The target is a lysozyme inhibitor LprI family protein from Nostoc sp., or possibly one domain of it: MTLVQKLNCNNAQTQAGINECTELFYQNADKKLNRVYQQLLPTLESYRKQKLIAAQVASIKFRDTNCEFERSRYEGGSIALTIYFGCLENSTKLRTQQLQEYLKADPEFDKNC

The starting binder is a nanobody: QVQLVESGGGVVQTGDSLMLSCTVSGHTSTIKAMGWFRQTPRKQREFVAAISRRDGSTIYGNSVKGRFTVSRDNAKNMVYLRMNSLKPEDTAVYFCAVLKMGAVDPENEEVYLYWGQGTQVTVSS

Folding the sequences together gives this model.
């Protein structure tokens, strides 16, 4: 039996609580990204699949380094993790939206709609 | 960004055991898995083992199954490779690497974002 605790992210008032919630928001966004990526990848021919793999690797590397850059403005401060995970969440949501548009443009999907 | 340092390599005899360590620094909370690869001068880099950060599940290359064990200590940001029953063909530079991407083949070296400098393992006859 798993003990379930309610995390109230609408009313987080401490920096530690805010940081925990922004990390959770990023993790949820990342799970959705991976789910959409898994849906898109098998719809592609092999040569396009390789290009998508390369693009996804590049996008994750960019996300990691860019959000380190954004966090570095607050290095040593307690808000740095909030900035970092917020950046990760936003970047992840944007990439997810791009992949979802590719999935909607799939010729098989368009034929059915 | 993460940085990786391997240690524990050396010269051993056929049949010996050796444990390699990989120290991980930087933002480790975004890591999905850690992998071990090895390289000889005349061969492509070979997948050895990988371990999931979340649930500790493992995958092994065919040439090392049953002889090598990968493990981790998330609290210490450490990953280990215990190598038993070593053979001369295990002689290589061993690298650890970080996977930050879900839903990928962990045996594919192209999906690993960060790599260590490597540690030499030499197995004498």
């Amino acid at each position: 039996m798993t003990l379930v605790q309610k995390l109230n992210c609408n009313n987080a008032q401490t920096q530690a609580g805010i940081n925990e919630c922004t990390e959770l928001f990023y993790q949820n966004a990342d799970k959705k990204l991976n789910r959409v990526y898994q849906q898109l990848l098998p719809t592609l021919e092999s040569y396009r699949k390789q290009k998508l793999i390369a693009a996804q690797v590049a996008s994750i590397k960019f996300r990691d380094t860019n959000c380190e850059f954004e966090r570095s403005r607050y290095e040593g401060g307690s808000i740095a993790l909030t900035i970092y995970f917020g950046c990760l969440e936003n970047s992840t949501k944007l990439r997810t939206q791009q992949l979802q548009e590719y999935l909607k443009a799939d010729p098989e999907f368009d034929k059915n709609c | 960004q993460v940085q990786l340092v391997e240690s524990g390599g050396g010269v051993v005899q056929t049949g010996d055991s050796l444990m390699l360590s990989c120290t991980v620094s930087g933002h480790t909370s975004t890591i999905k898995a850690m992998g071990w690869f090895r390289q000889t001068p005349r061969k492509q880099r070979e997948f050895v083992a990988a371990i999931s950060r979340r649930d500790g599940s493992t995958i092994y290359g065919n040439s090392v199954k049953g002889r090598f064990t990968v493990s981790r200590d998330n609290a210490k940001n450490m990953v280990y490779l215990r190598m038993n029953s070593l053979k001369p063909e295990d002689t290589a530079v061993y690298f650890c690497a970080v996977l930050k991407m879900g839903a990928v083949d962990p045996e594919n070296e192209e999906v690993y974002l960060y790599w260590g400098q490597g540690t030499q393992v030499t197995v004498s006859s």

The site lies on the target's helices. The binder's CDR1 loop reaches target Tyr26, Asp30 and Tyr84, while CDR3 covers a largely nonpolar patch around target Tyr37, Val57 and Ile60, along with the charged Lys61 and Asp64. Numbering is sequential along each chain and follows no antibody scheme.

All structures and outcomes here are computed predictions, and real binding may differ. Each design is made from, and compared with, the best so far, called the incumbent.

## Design 1: Positions 30 and 111

Thr30 to Lys replaces a residue resting against target Tyr26, and Val111 to Thr replaces one that grazes target Ile53 and Val57. For this pair, predicted binding is much lower. No reliable pose emerges, and the effects of the two changes cannot be separated.

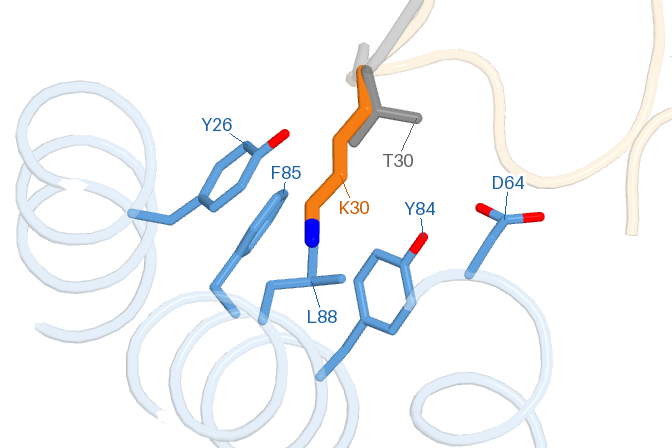
Thr30 to Lys is overlaid on the earlier pose, with the old side chain gray, the new one orange and target residues, including Tyr26 and Tyr84, blue. Throughout, dashed lines are the polar contacts of just the one model drawn; the text follows the consensus of the predictions, so the two can differ.

## Design 2: Position 30

Thr30 to Arg alters only the residue against target Tyr26. This design is predicted to bind more loosely. Its placement is uncertain, but a long, positively charged side chain may fit poorly where compact threonine sits.

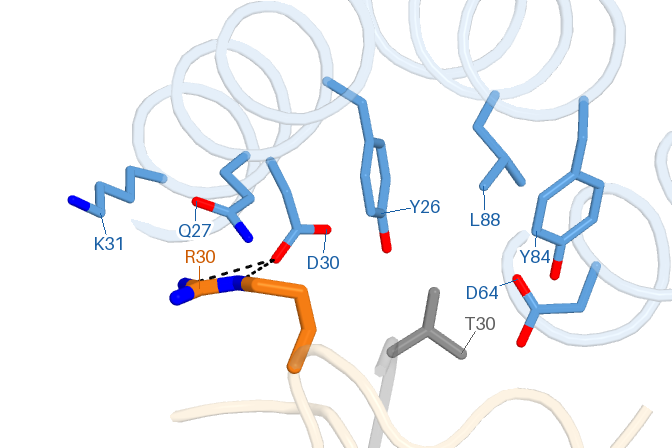
Thr30 to Arg is shown with target Tyr26, Gln27, Asp30 and Lys31.

## Design 3: Position 114

Tyr114 to His replaces a ring that lies against target Lys61 and Asp64 and hydrogen-bonds to the latter. With this change, the binder's modelled hold loosens. There is no dependable pose, though histidine may be too short to stand in for the tyrosine hydroxyl.

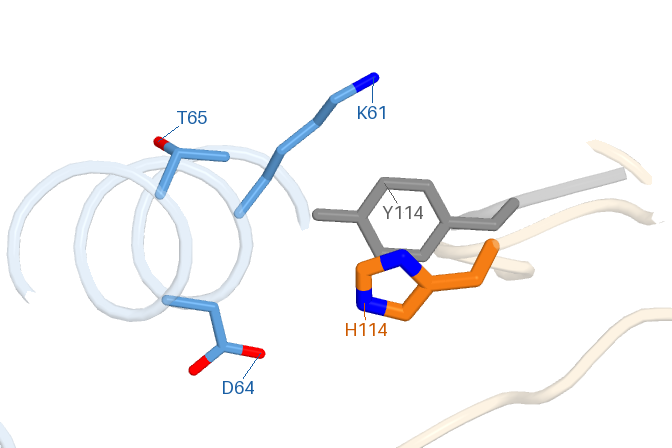
Tyr114 to His is shown with target Lys61, Asp64 and Thr65.

## Design 4: Positions 111 and 113

Val111 to Trp accompanies Leu113 to Trp. The valine skims target Ile53 and Val57, and the leucine meets target Ile60 and Lys61. With both changes, the predicted complex seems far more loosely bound. The binder cannot be placed reliably, perhaps because two indole rings need more room than this surface offers.

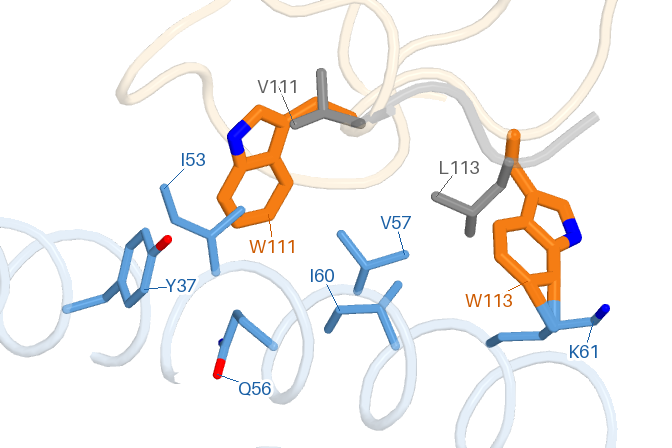
Val111 to Trp and Leu113 to Trp appear with target Ile53, Val57, Ile60 and Lys61.

## Design 5: Positions 27 and 111

His27 to Tyr is paired with Val111 to Ser at the interface's edge. The histidine contacts target Glu68, Arg71 and Tyr84, hydrogen-bonding to the arginine. For these changes, computed binding is lower. Losing that bond could matter, but the pose is too uncertain to tell.

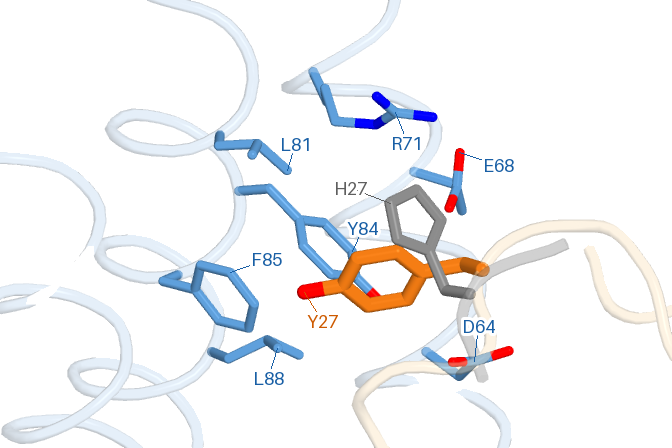
His27 to Tyr is overlaid on the earlier pose near target Glu68, Arg71 and Tyr84.

## Design 6: Positions 30 and 113

Thr30 to Lys, beside target Tyr26, is combined with Leu113 to Trp, beside target Ile60 and Lys61. This binder is expected to bind much more loosely. It has no trustworthy pose. Both side chains grow, so crowding at either position is plausible.

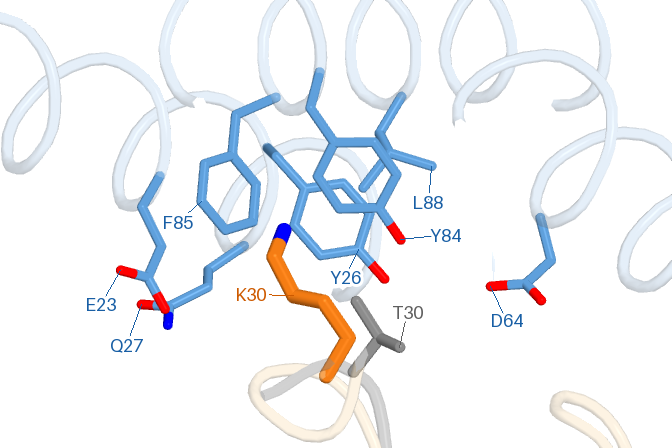
Thr30 to Lys is overlaid on the earlier pose near target Glu23, Tyr26 and Gln27.

## Design 7: Positions 27 and 103

His27 to Val replaces the ring against target Glu68, Arg71 and Tyr84, while Ala103 to Tyr enlarges a residue touching target Gln38. With these changes, the predicted hold tightens, and both pass into the new incumbent.

Val27 nestles against target Tyr84 and Phe85, and Tyr103 reaches target Leu41 as well as Gln38. Binder Gln1 gains packing against target Asp64 and hydrogen bonds to Asp64 and Tyr84. Added nonpolar contact may outweigh the lost bond to target Arg71, although neither change can take sole credit.

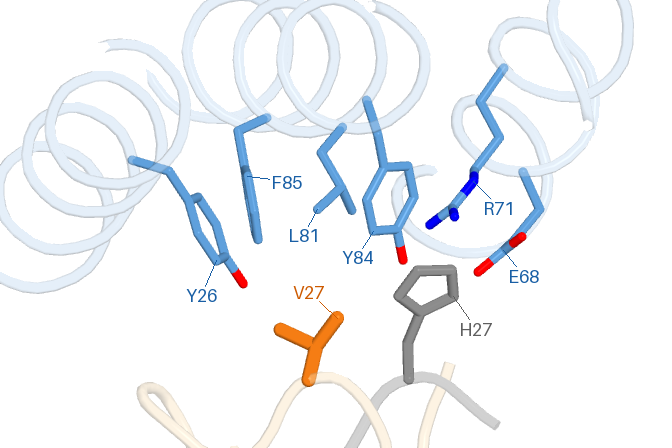
His27 to Val is shown with target Arg71, Tyr84 and Phe85.

## Design 8: Position 114

Tyr114 to Leu replaces a hydrogen-bond partner of target Asp64. For this change, predicted binding is lower. Leu114 makes no lasting contact, and binder Gln1 loses its newly gained contacts with target Asp64 and Tyr84. Together with the histidine result, this suggests that the position needs both tyrosine's reach and its hydroxyl.

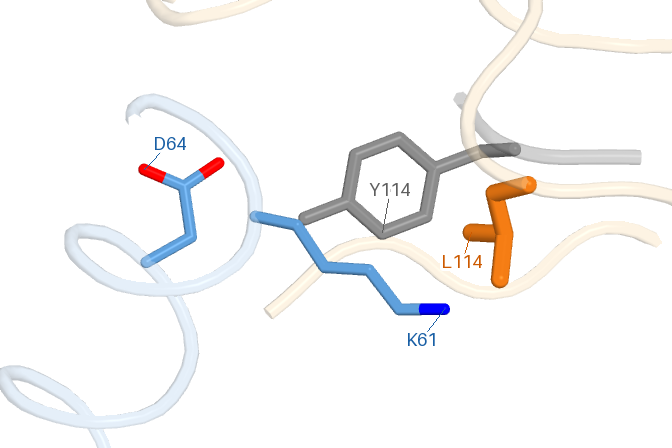
Tyr114 to Leu is shown with target Lys61 and Asp64.

## Design 9: Positions 27 and 100

Val27 to His restores the original residue beside target Tyr84 and Phe85. Lys100 to Phe replaces a lysine that forms a salt bridge with target Asp64 but lies near the similarly charged target Arg63. The design is predicted to bind far more loosely. Without a credible pose, the loss cannot be traced to either change.

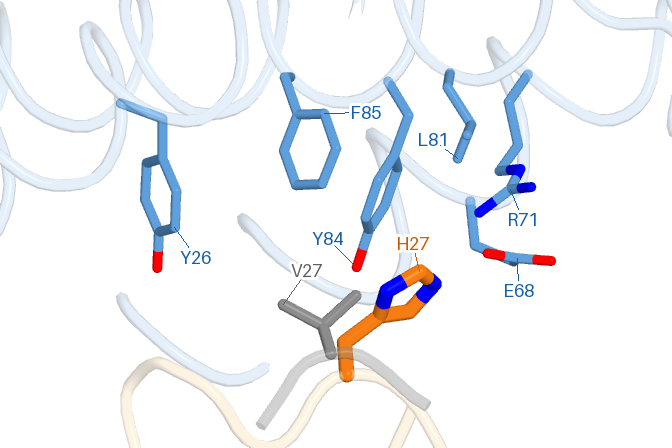
Val27 to His is shown with target Arg71, Tyr84 and Phe85.

## Design 10: Position 113

Leu113 to Val shortens the side chain against target Ile60 and Lys61. With valine, the modelled hold is essentially unchanged, and the incumbent stays. Val113 keeps only the Lys61 contact, and binder Gln1 loses its hydrogen bond to target Tyr84. A smaller aliphatic residue appears adequate here.

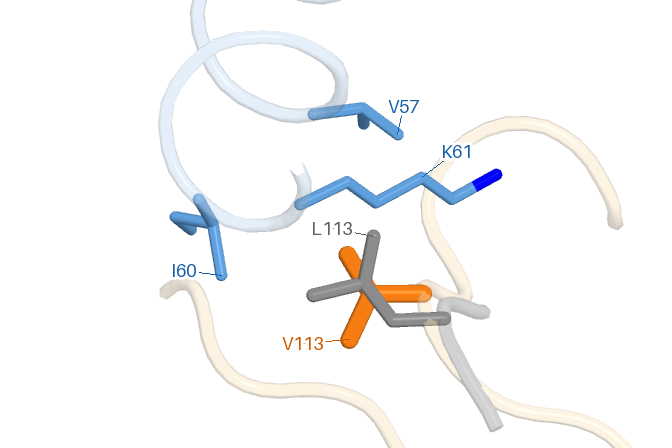
Leu113 to Val is shown with target Val57, Ile60 and Lys61.

## Design 11: Positions 110 and 113

Glu110 to Gly removes a side chain at a position grazing target Val57, while Leu113 to Val again trims the residue against target Ile60 and Lys61. The computed complex seems about as tightly bound, and neither change is kept. Both new residues only brush the target, while binder Val104 gains contact with target Ile53. The glutamate seems dispensable in this setting.

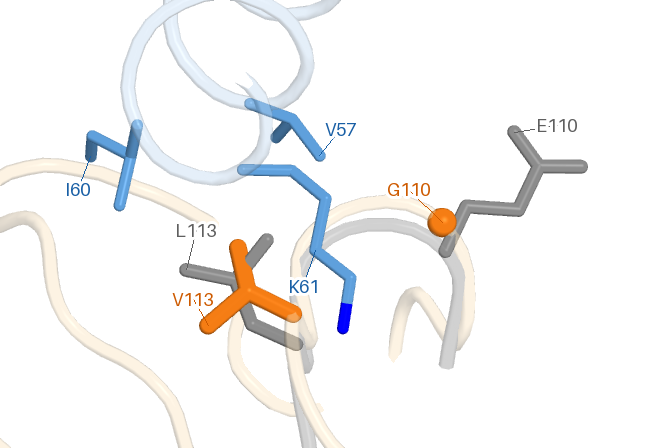
Glu110 to Gly and Leu113 to Val appear with target Val57, Ile60 and Lys61.

## Design 12: Positions 100 and 110

Lys100 to Phe replaces the salt-bridge partner of target Asp64, alongside Glu110 to Gly near target Val57. For this pair, predicted binding is lower.

Phe100 only skims target Ile60, and Gly110 remains peripheral. Binder Gln1 trades contacts with target Asp64 and Tyr84 for a backbone hydrogen bond to Tyr84, and binder Tyr103 gains a hydrogen bond to target Gln38. Here the ring may bury too little surface to repay the lost salt bridge.

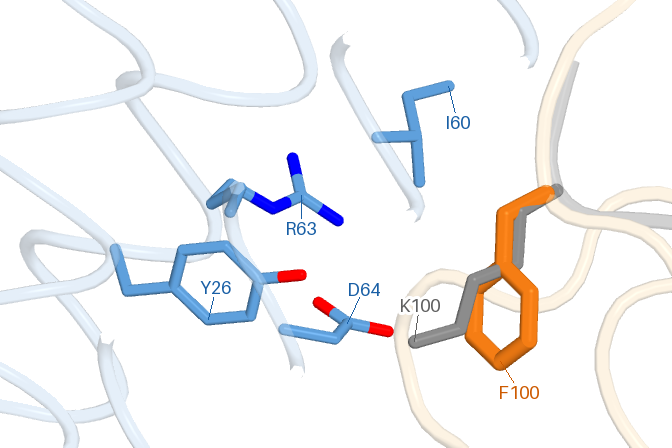
Lys100 to Phe is shown with target Ile60, Arg63 and Asp64.

## Design 13: Positions 27 and 110

Val27 to His, against target Tyr84 and Phe85, joins Glu110 to Gly, near target Val57. This design is expected to bind more loosely.

His27 hydrogen-bonds to target Arg71 and touches Tyr84 but misses Phe85. Binder Gln1 loses contacts with target Asp64 and Tyr84, though binder Leu113 gains a backbone hydrogen bond to target Lys61. Since Gly110 is tolerated in design 11, losing the valine is the likelier cause.

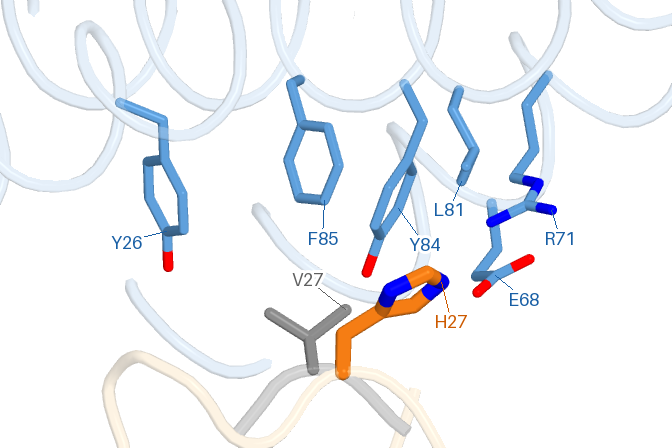
Val27 to His is shown with target Glu68, Arg71, Tyr84 and Phe85.

## Design 14: Positions 30 and 113

Thr30 to Phe replaces a residue that now hydrogen-bonds to target Tyr26 and lies against Tyr26 and Asp30. Leu113 to Ser alters the neighbor of target Ile60 and Lys61. With these changes, the predicted hold loosens sharply. No clear pose results; bulk at 30 and lost nonpolar surface at 113 could each contribute.

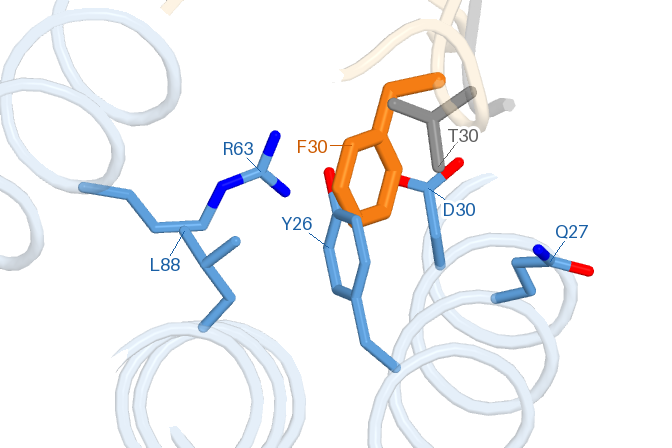
Thr30 to Phe is overlaid on the earlier pose near target Tyr26, Gln27 and Asp30.

## Design 15: Position 99

Leu99 to Glu puts a negative charge at a CDR3 position with no persistent target contact. With this change, the modelled complex seems more tightly bound, and the design becomes the incumbent.

Glu99 also stays clear of the target, but binder Gly102 gains a backbone hydrogen bond to target Gln38. Direct contacts at position 99 do not explain the gain, which may come from a shift in the loop's shape.

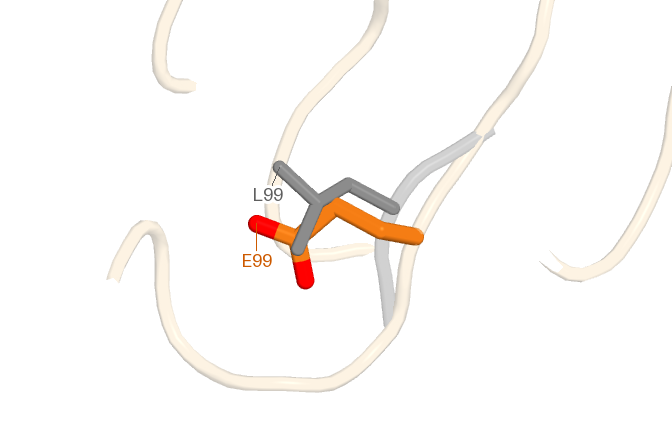
Leu99 to Glu is shown with no target residue near enough to draw.

## Design 16: Positions 100 and 113

Lys100 to Phe is combined with Leu113 to Val. In the incumbent, the lysine touches target Ile60, pairs with Asp64 and lies near Arg63, while the leucine meets target Val57 and Ile60. For this pair, predicted binding is much higher, and both changes are carried forward.

Phe100 rests on target Ile60 and makes a backbone hydrogen bond to target Asn34. Val113 spans target Val57, Ile60 and Lys61, and binder Gln1 makes the same trade as in design 12. Better nonpolar packing and relief of repulsion from target Arg63 may now outweigh the salt bridge. Because both earlier Phe100 designs fare worse, the benefit probably depends on Glu99, Val113 or both.

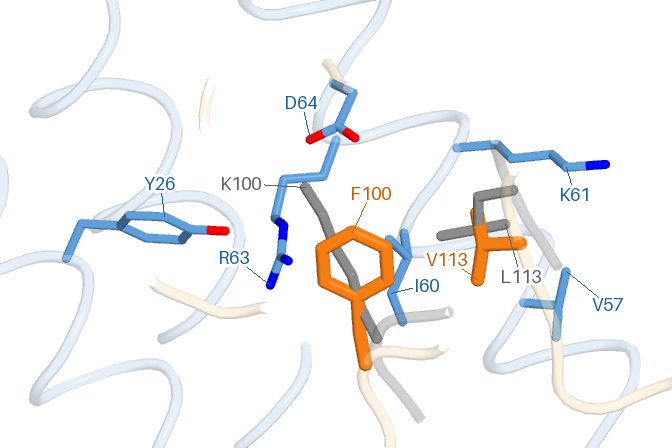
Lys100 to Phe and Leu113 to Val appear with target Val57, Ile60, Lys61, Arg63 and Asp64.

## Design 17: Position 101

Met101 to Tyr replaces a flexible side chain lodged among target Tyr37, Gln56, Val57 and Ile60. This binder is predicted to bind far more loosely.

Tyr101 retains packing with all but Val57, whose backbone it now hydrogen-bonds, and adds a backbone hydrogen bond to target Gln38. Binder Gln1 regains contact with target Asp64. These contacts do not readily explain the loss, but a rigid ring may fit poorly where methionine can bend.

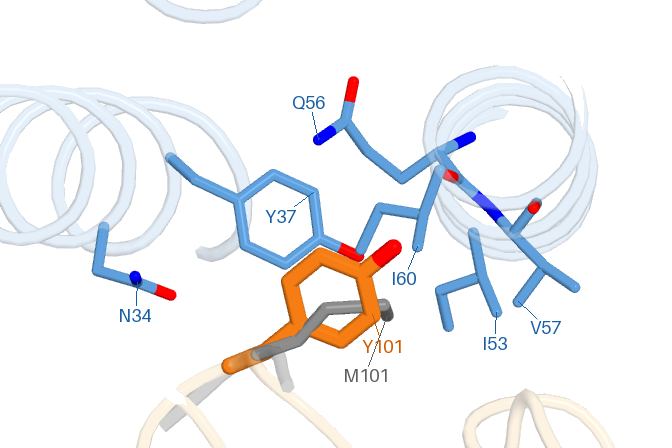
Met101 to Tyr is shown with target Tyr37, Gln56, Val57 and Ile60.

## Design 18: Positions 27 and 113

Val27 to Leu lengthens the residue against target Tyr84 and Phe85, and Val113 to Met lengthens the one against target Val57, Ile60 and Lys61. With both changes, the computed hold loosens greatly. The pose is unresolved. Since both residues remain nonpolar, size or shape at one or both positions is the likely problem.

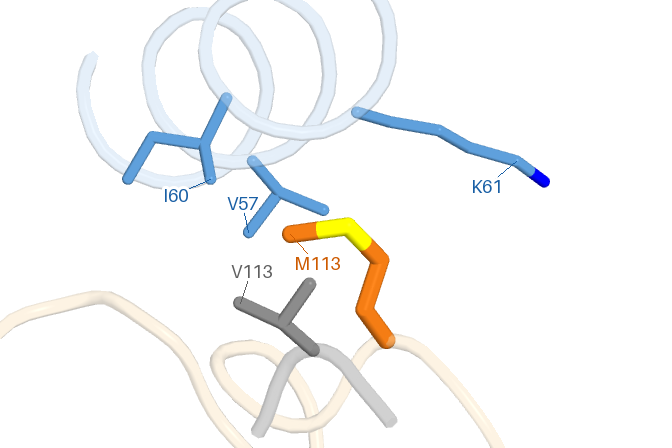
Val113 to Met is shown with target Val57, Ile60 and Lys61.

## Design 19: Position 30

Thr30 to Met replaces a residue that contacts target Tyr26, Gln27 and Asp30 and hydrogen-bonds to the tyrosine. With methionine, the predicted complex seems much more loosely bound.

Met30 keeps those neighbors but lacks the hydrogen bond. Binder Val27 loses target Phe85, and binder Ser29 loses its packing and hydrogen bond with target Gln27. A larger side chain may displace CDR1, which would also fit the lysine, arginine and phenylalanine results.

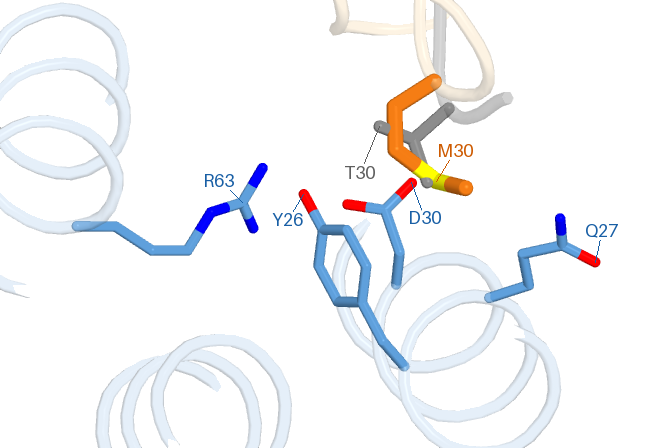
Thr30 to Met is shown with target Tyr26, Gln27 and Asp30.

## What the target wants from a binder

The best is design 16, predicted to bind far more tightly than the starting nanobody. It carries His27 to Val, Leu99 to Glu, Lys100 to Phe, Ala103 to Tyr and Leu113 to Val.

Its sequence is: QVQLVESGGGVVQTGDSLMLSCTVSGVTSTIKAMGWFRQTPRKQREFVAAISRRDGSTIYGNSVKGRFTVSRDNAKNMVYLRMNSLKPEDTAVYFCAVEFMGYVDPENEEVYVYWGQGTQVTVSS

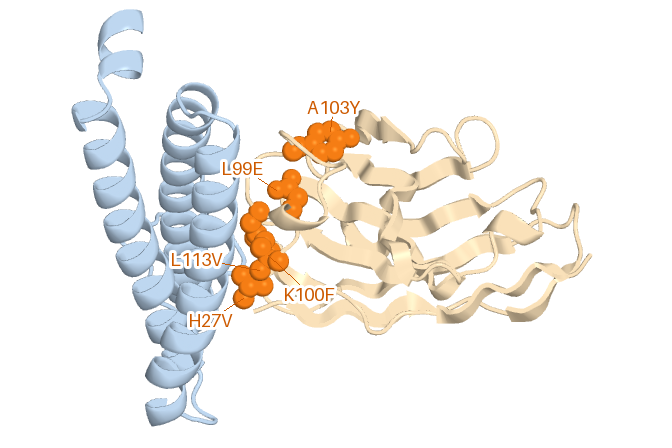
The final complex shows the target in pale blue and the binder in pale orange, with side chains that differ from the start as orange spheres.

In CDR3, the predictions favor nonpolar side chains gathered around target Ile60: flexible methionine at 101, a modest aliphatic residue at 113, and phenylalanine at 100 when Glu99 and Val113 accompany it. Glutamate at 99 appears to help indirectly. Tyr103 arrives in a favorable pair, but its own value is unproven, and in the final model it is binder Val104 that lies against target Gln38.

In CDR1, they favor compact residues: valine at 27 against target Tyr84 and Phe85, and threonine at 30 hydrogen-bonded to target Tyr26. Polar contacts complete the interface, with binder Ser29 bonding to target Glu23 and Gln27, binder Lys32 pairing with target Asp30 and, from CDR3, Tyr114 bonding to target Asp64. Of these three, only Tyr114 is tested by substitution.

The predictions argue against enlarging Thr30, placing tyrosine at 101 or shortening Tyr114. Larger residues at 27, 111 and 113 also look unfavorable, although that evidence comes only from paired changes. Overall, they favor side chains that fit this helical surface closely over added bulk or additional hydrogen bonds alone.